Client: My target is a haloacid dehalogenase-like hydrolase from Persicobacter: MDSTTLVIFDLDNILPPSKYMQHFIPFAFGHKPSWSQDLFFLWKKKLYDFRLISENAYQRSLIKKYFKGINLFVLEEQCKRFFLKKSNLLFPENIRNKIKFHQLLDHQIIFISSLPKNLLYFWCREQSGLILANELEEKNELLTGNLKYNSLDDTLQMHWIKQKITPEYYSEVIVYSDKKENSKEWITYRRP

The starting design is an 87-residue minibinder: MEEEAIKRLVEIILNPNKEEAAEQFRELVRELLKKYSIDEIIEILDEAFDHIFEEGLLSIDQLLTKLLLFFKELKEIFKEREKEKKQ

Here is the predicted structure of the unmutated complex.
């Protein structure tokens, strides 16, 4: 029987964007000695750890501080380097095993994230998955320090799925997420 | 309005009297909460600290001292708002 299954991983629930950024920023920019940048990093981390700012505000502040004025190509080289040296250490083995299971079944895999896709592109490609994520705003090949999309409602699944994917072409859709939504006839929610 | 808030924050950050600066900060944040979210107020605060650093108006040690002072005040304000929400 023809069985076409789409598998969606909500990466924000697997590895919060803030934790990804906390590893990426020192890796990519830790060789730029500046007391203001080190103090800023510690300050924002304290605010986040004590829940005094939201995940979205924390992520946006780091991007604004560290990415503004960076050449897009330079950032993408840092993303590739980070993937080769660090990314797999950040993703739990049980998640990698679930991805492998669905790959063996020839399911189509999509990753959803609120992070800029440049930061995750190489890891997702290594997993043979497509990525739906935020984007970095650029002007004349320089990053502006802004994200292209506001993180409205903090739910990326349905909006980006409706914009990029036609779920009616699949006999089953499996979504790995911590969101508490009931499974529907052809959509199954699972915890990561 | 945001520009005026930044200017007032710069003045408060530069106040050498820690007790007075803490009270002035607390009062300003409560005023700003009438129109802004906590996230927005912290963004305004970030801009004030950026200005002070760029102009070299305080040493790193002085900046750290003020950050710790205001962090304490933000925690107290957050606790107050959480109590009000539970009523």
């Amino acid at each position: 029987m023809d069985s076409t299954t789409l598998v969606i991983f909500d990466l924000d629930n697997i590895l919060p964007p803030s934790k990804y950024m906390q590893h990426f920023i020192p890796f990519a920019f830790g060789h730029k000695p500046s007391w203001s940048q080190d103090l800023f990093f510690l300050w924002k981390k304290k605010l986040y750890d004590f829940r005094l700012i939201s995940e979205n505000a924390y992520q946006r502040s780091l991007i604004k501080k560290y990415f503004k004025g960076i050449n897009l190509f330079v950032l993408e080289e840092q993303c590739k380097r980070f993937f080769l040296k660090k990314s797999n250490l950040l993703f739990p083995e049980n998640i990698r095993n679930k991805i492998k299971f669905h790959q063996l079944l020839d399911h189509q895999i999509i990753f959803i994230s609120s992070l800029p896709k440049n930061l995750l592109y190489f890891w997702c490609r290594e997993q043979s998955g497509l990525i739906l994520a935020n984007e970095l705003e650029e002007k004349n090949e320089l990053l502006t320090g802004n994200l292209k999309y506001n993180s409205l409602d903090d739910t990326l699944q349905m909006h980006w799925i409706k914009q990029k994917i036609t779920p009616e072409y699949y006999s089953e859709v499996i979504v790995y997420s911590d969101k508490k939504e009931n499974s529907k006839e052809w959509i199954t929610y699972r915890r990561p | 309005m945001e520009e005026e808030a930044i200017k007032r924050l710069v003045e408060i950050i530069l106040n050498p009297n820690k007790e007075e600066a803490a009270e002035q900060f607390r009062e300003l944040v409560r005023e700003l909460l009438k129109k802004y979210s906590i996230d927005e107020i912290i963004e305004i605060l970030d801009e004030a600290f950026d200005h002070i650093f760029e102009e070299g108006l305080l040493s790193i040690d002085q900046l750290l001292t003020k950050l710790l002072l205001f962090f304490k005040e933000l925690k107290e304000i957050f606790k107050e708002r959480e109590k009000e929400k539970k009523q």

What is the site like?

Consultant: It is mostly helical. The target's W35, L39, W43, F50 and L52 form a hydrophobic surface for binder helix 4. Helix 3 adds packing and polar contacts, with acidic side chains facing the target's K44, S54, R60, K64 and K65. All structures and effects on binding here are computed, not measured.

Client: What happens with L67W/F78Y?

Consultant: That mutant ranks far lower than the start, which we keep. Binder L67 originally rests against target L39 and W43, and binder F78 against target L52. Tryptophan may be too bulky there, but the mutant has no reliable placement to confirm that.

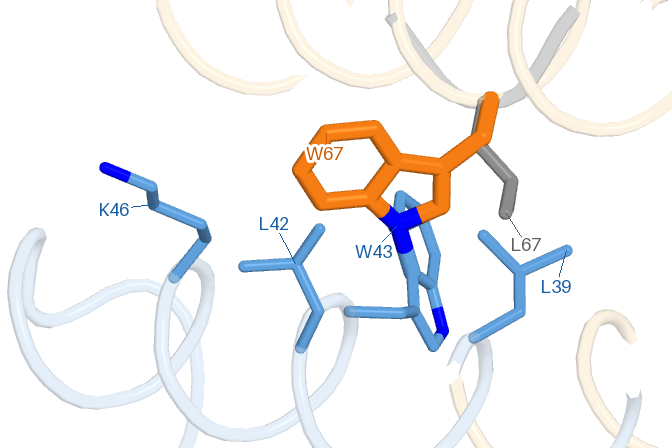
L67W beside target L39, L42, W43 and K46, with the old side chain gray, the new one orange and target residues blue. Only one of the repeated predictions is pictured each time, with dashes for its possible hydrogen bonds; the discussion ignores those that don't recur across predictions.

Client: And D39P/D50E?

Consultant: It is predicted to be very damaging, so the start stays. Binder D39 hydrogen-bonds to the side chain and backbone of target S54, while binder D50 pairs with target K65. Proline cannot make those hydrogen bonds and can distort a helix, a plausible cause, although the new arrangement is uncertain.

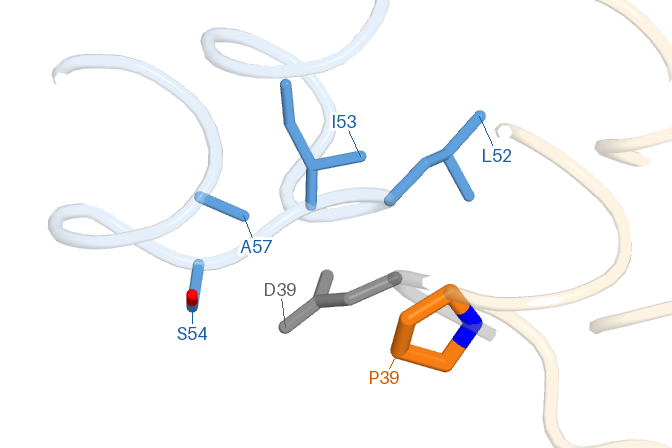
D39P near target I53, S54 and A57.

Client: What about L64A/L67Y?

Consultant: This comes out ahead in the prediction and becomes the best design so far. Both positions still touch target L39, and position 67 keeps target W43. Perhaps tyrosine fits that aromatic surface better while alanine leaves it room, but the unchanged partners don't explain the gain.

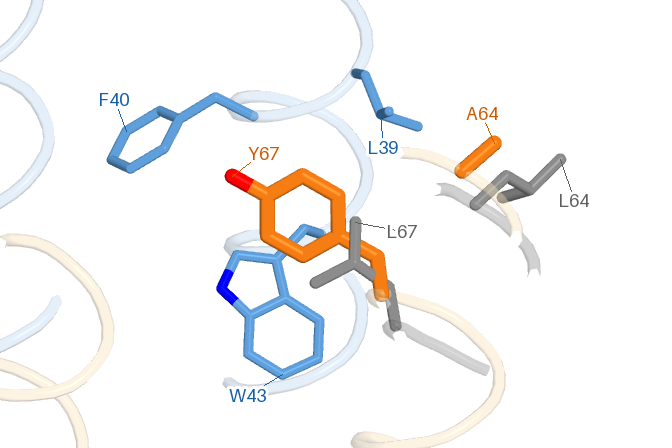
L67Y and L64A with target L39, F40 and W43.

Client: Building on that, how does D39H/A64M fare?

Consultant: It is expected to be a much weaker binder and is dropped. No dependable complex emerges. Histidine may fail to replace aspartate's hydrogen bonds to target S54, or methionine may crowd target L39, where alanine fits.

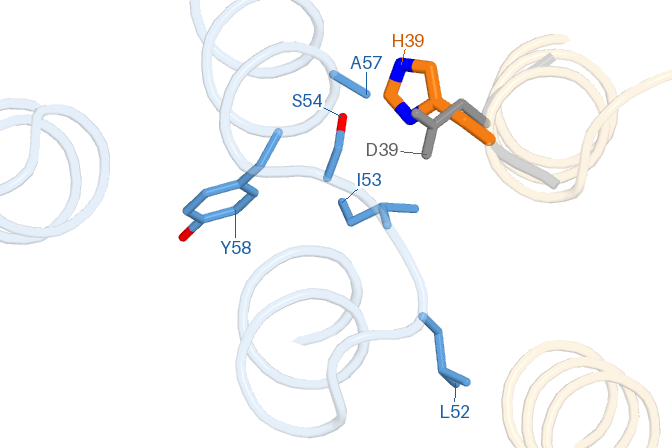
D39H, overlaid on the earlier design's pose, near target S54, A57 and Y58.

Client: What does I42L/Y67E do?

Consultant: It ranks about level, so the best design so far stands. Leucine keeps isoleucine's contacts with target L47 and I53. Glutamate still lies against target L39 and W43, presumably through its methylene groups, though binder A64 loses target L39. A ring at position 67 appears dispensable.

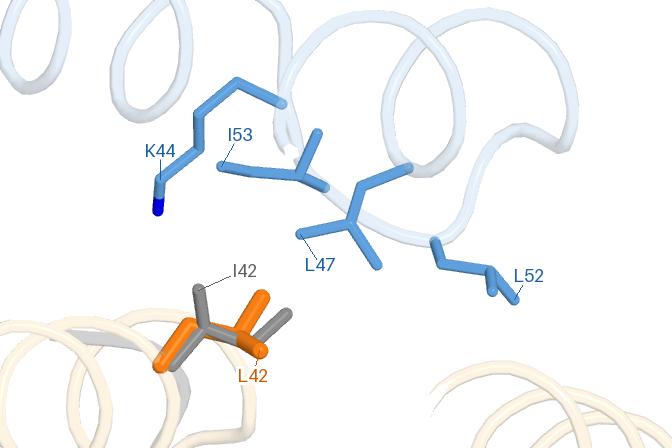
I42L among target K44, L47, L52 and I53.

Client: And I42L/F71S/K75P?

Consultant: That falls far behind in the prediction and is set aside. Binder F71 nestles among target W43, K46, L47, F50 and L52, and binder K75 touches target F50. The mutant cannot be placed with confidence. Since I42L is tolerated in the previous mutant, I suspect serine leaving a hydrophobic gap, proline disrupting helix 4, or both.

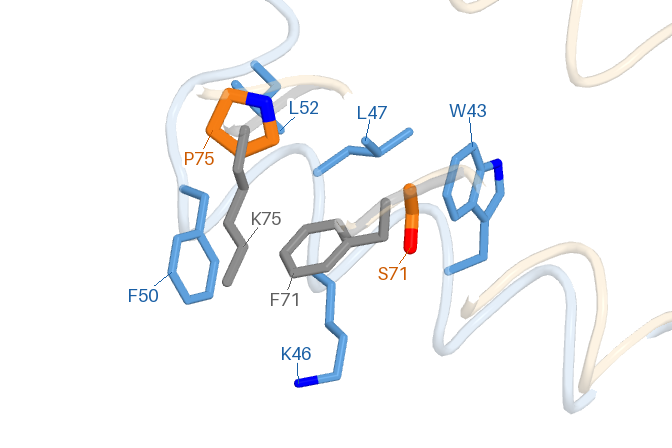
F71S and K75P, overlaid on the earlier design's pose, with target W43, K46, L47, F50 and L52.

Client: How about L45N/D46Y/L63Q?

Consultant: It is predicted to diminish binding sharply, and isn't kept. Beforehand, binder L45 leans on target W43, binder D46 forms a salt bridge with target K44, and binder L63 grazes target L39. Making both leucines polar while removing the charge could cost packing and attraction together, though no trustworthy structure shows it.

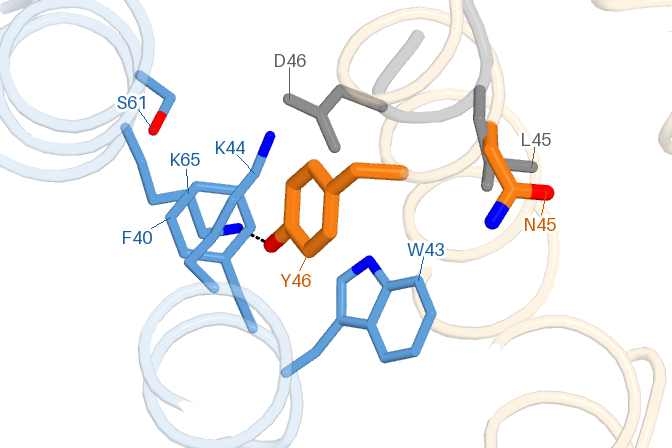
D46Y and L45N near target F40, W43 and K44.

Client: What comes of I60E/L63I/F78K?

Consultant: This mutant ranks higher and is now the best design so far. Glutamate retains the contact with target W35, and binder I63 engages target W35 and L39. Lysine keeps phenylalanine's contact with target L52 and adds hydrogen bonds to the backbone of target F50 and R51, chemistry that suits a long chain tipped with an amine. Together these gains may outweigh binder F71 losing target W43 and L47.

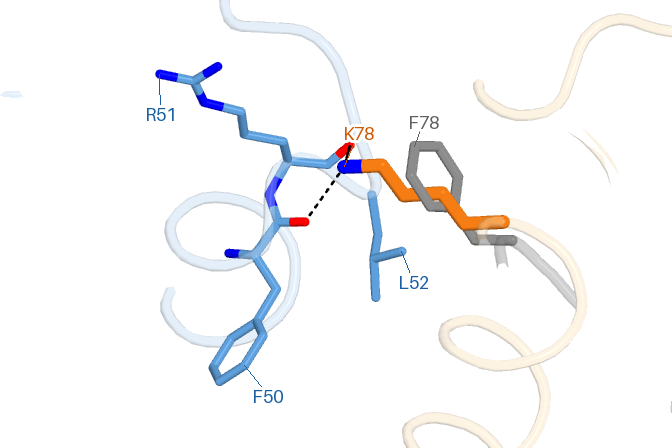
F78K beside target F50, R51 and L52.

Client: And A64Y/Y67I/F71Q?

Consultant: Predicted binding drops steeply, so none is retained. Binder Y64 reaches target L42 as well as L39, but position 67 loses target L39 and position 71 loses target L52. Poorer hydrophobic coverage may be responsible, despite a hydrogen bond gained between binder D46 and target W43.

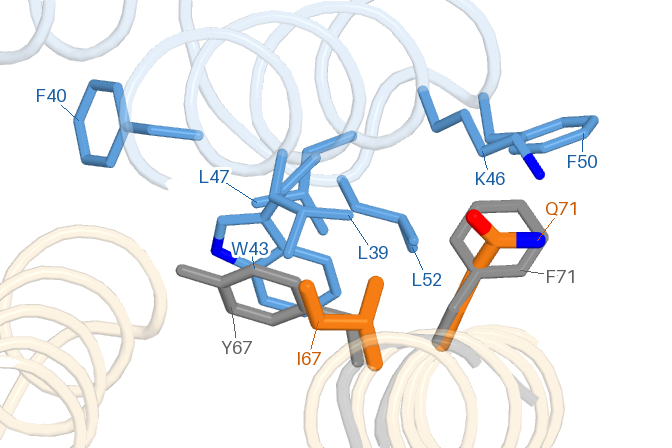
F71Q and Y67I with target L39, W43, K46, F50 and L52.

Client: What about L45G/Y67I?

Consultant: It ranks far lower and is discarded. Isoleucine keeps tyrosine's partners here, but glycine gives up leucine's contact with target W43, and binder I63 loses target W35. Binder F71 and L74 pick up contact with that same W43, apparently without compensating. Glycine may also loosen helix 3.

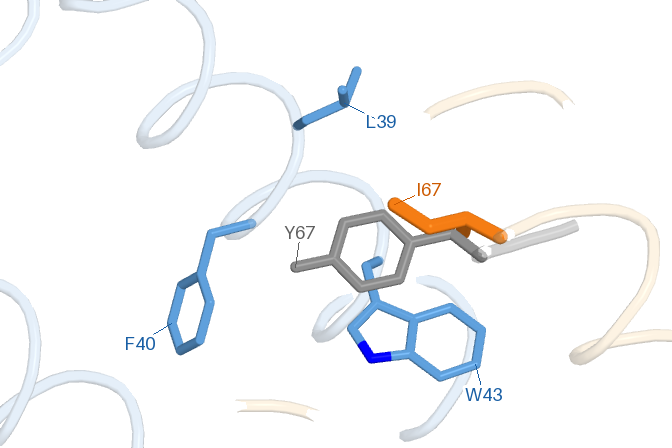
Y67I beside target L39, F40 and W43.

Client: How does I38L/E40I/Y67K compare?

Consultant: It is predicted to be tolerated, with no clear gain, so we don't adopt it. Binder L38 and I40 firm up marginal contacts with target L52 and L152 respectively, and lysine keeps target L39 and W43. Losses may offset this: binder I63 leaves target W35, and binder K78 loses its hydrogen bond to target F50.

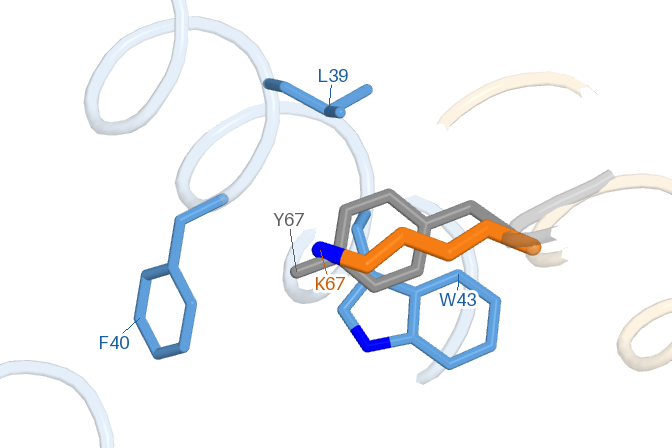
Y67K beside target L39, F40 and W43.

Client: And L28A/E43L?

Consultant: The pair is predicted to boost binding, making it the best design so far. Binder position 43 trades a salt bridge with target R60 for packing against target R60, S61 and L152. Exposed salt bridges often contribute little, so covering arginine's hydrocarbon stem may be worth more. Position 28, in helix 2, has no lasting target contact either way, but could contribute indirectly.

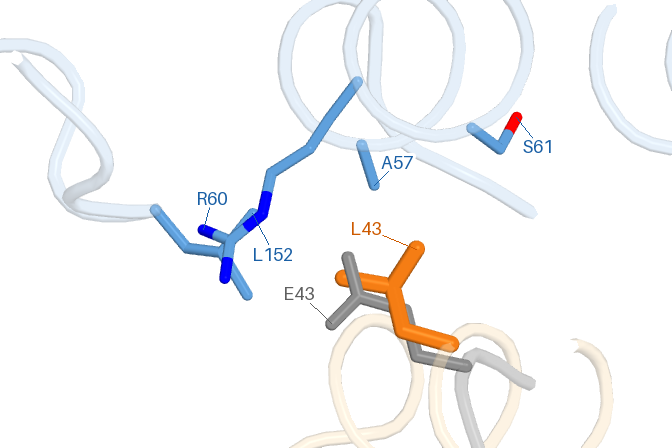
E43L among target A57, R60, S61 and L152.

Client: What happens with D46E/E54D/K78L?

Consultant: A much weaker binder is expected, so it goes no further. Its placement is unresolved. Leucine cannot make lysine's hydrogen bonds to the backbone of target F50 and R51, and glutamate may be too long for aspartate's spot by target F40 and K44. Binder E54 has no consistent contact to lose.

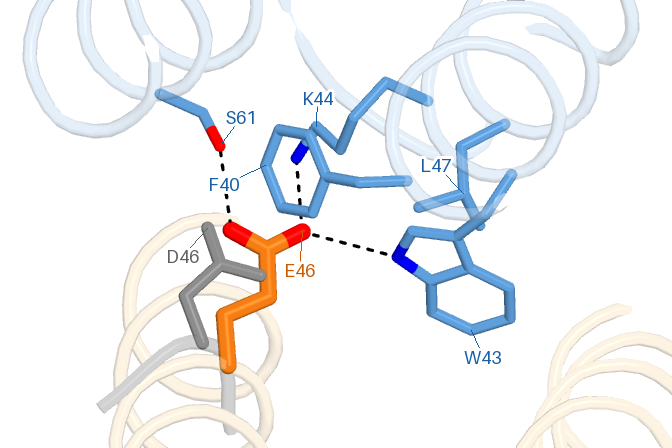
D46E near target F40, W43 and K44.

Client: And D39G/D46N/E60L?

Consultant: That comes out far behind in the prediction and is left out. It removes the binder carboxylates facing target S54 and K44, and alters the side chain on target W35. Losing those polar anchors is a reasonable guess, with no convincing complex to inspect.

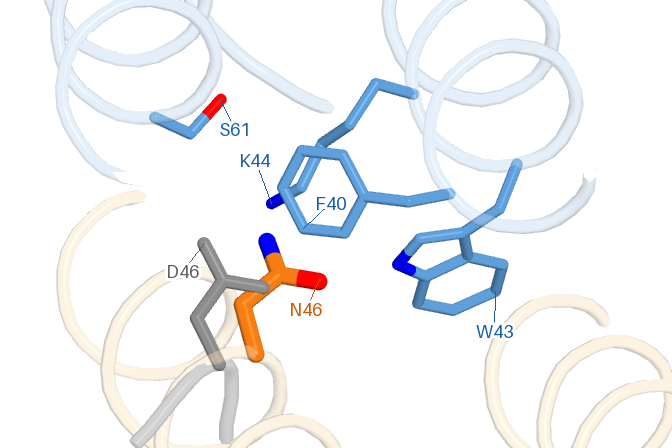
D46N, overlaid on the earlier design's pose, near target F40, W43 and K44.

Client: What does E60R/K78Y give?

Consultant: Predicted binding is essentially unchanged, and the best design so far stays. Binder position 60 touches target W35 with either charge. Tyrosine keeps target L52 but lacks lysine's backbone hydrogen bonds, while binder I42 gains target L47. Those bonds therefore seem optional.

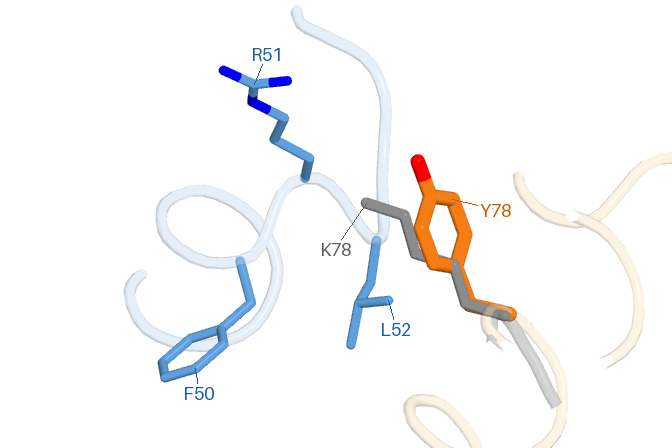
K78Y beside target F50, R51 and L52.

Client: How about D46T/E60D/Y67N?

Consultant: It is predicted to be severely damaging and isn't carried forward. Threonine cannot form the salt bridge with target K44, and the shorter side chains at binder positions 60 and 67 may cover target W35, L39 and W43 poorly. The modelled arrangement is too uncertain to separate these causes.

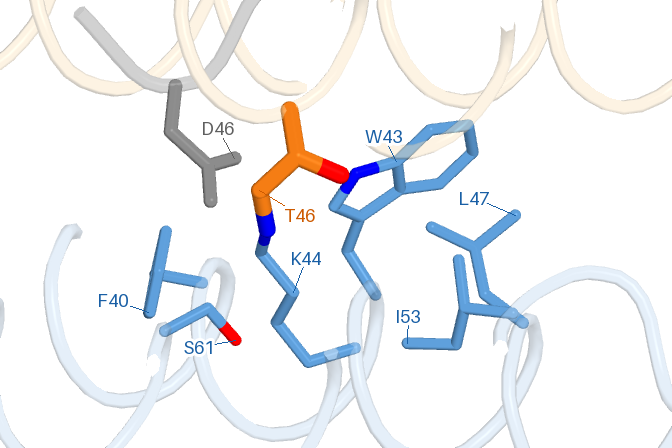
D46T near target F40, W43 and K44.

Client: Which design is best overall?

Consultant: The one carrying L28A/E43L/I60E/L63I/L64A/L67Y/F78K. It ranks far higher than the start, with a confidently predicted interface: MEEEAIKRLVEIILNPNKEEAAEQFREAVRELLKKYSIDEIILILDEAFDHIFEEGLLSEDQIATKYLLFFKELKEIKKEREKEKKQ

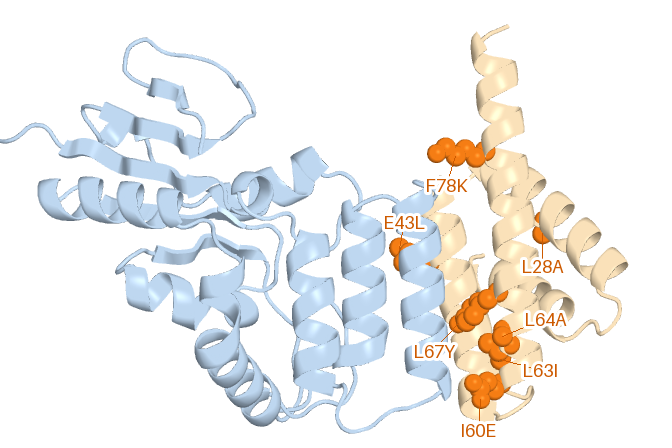
The final complex, with the target pale blue, the binder pale orange and side chains differing from the start as orange spheres.

Client: So what does this target want from a binder?

Consultant: The predictions favor hydrophobic packing flanked by well-placed polar groups, though the changes come in combinations, so individual roles are inferred.

On helix 3, they favor aspartates at 39 and 46, facing target S54 and K44. Every mutant replacing either ranks far lower, even one with D46E. Binder D50 pairs with target K65, while aliphatic side chains at 42, 43 and 45 suit target I53, R60 and W43 respectively.

On helix 4, they favor F71 amid target W43, K46, F50 and L52, and I63, a small A64 and Y67 around target L39. Position 67 also accommodates glutamate or lysine, whereas the mutants with tryptophan, isoleucine or asparagine there fall far behind. Position 60 takes a long side chain of either charge against target W35, and 78 takes lysine or tyrosine against target L52.

The predictions argue against proline or glycine in these helices, and against small or polar replacements for binder L45 and F71.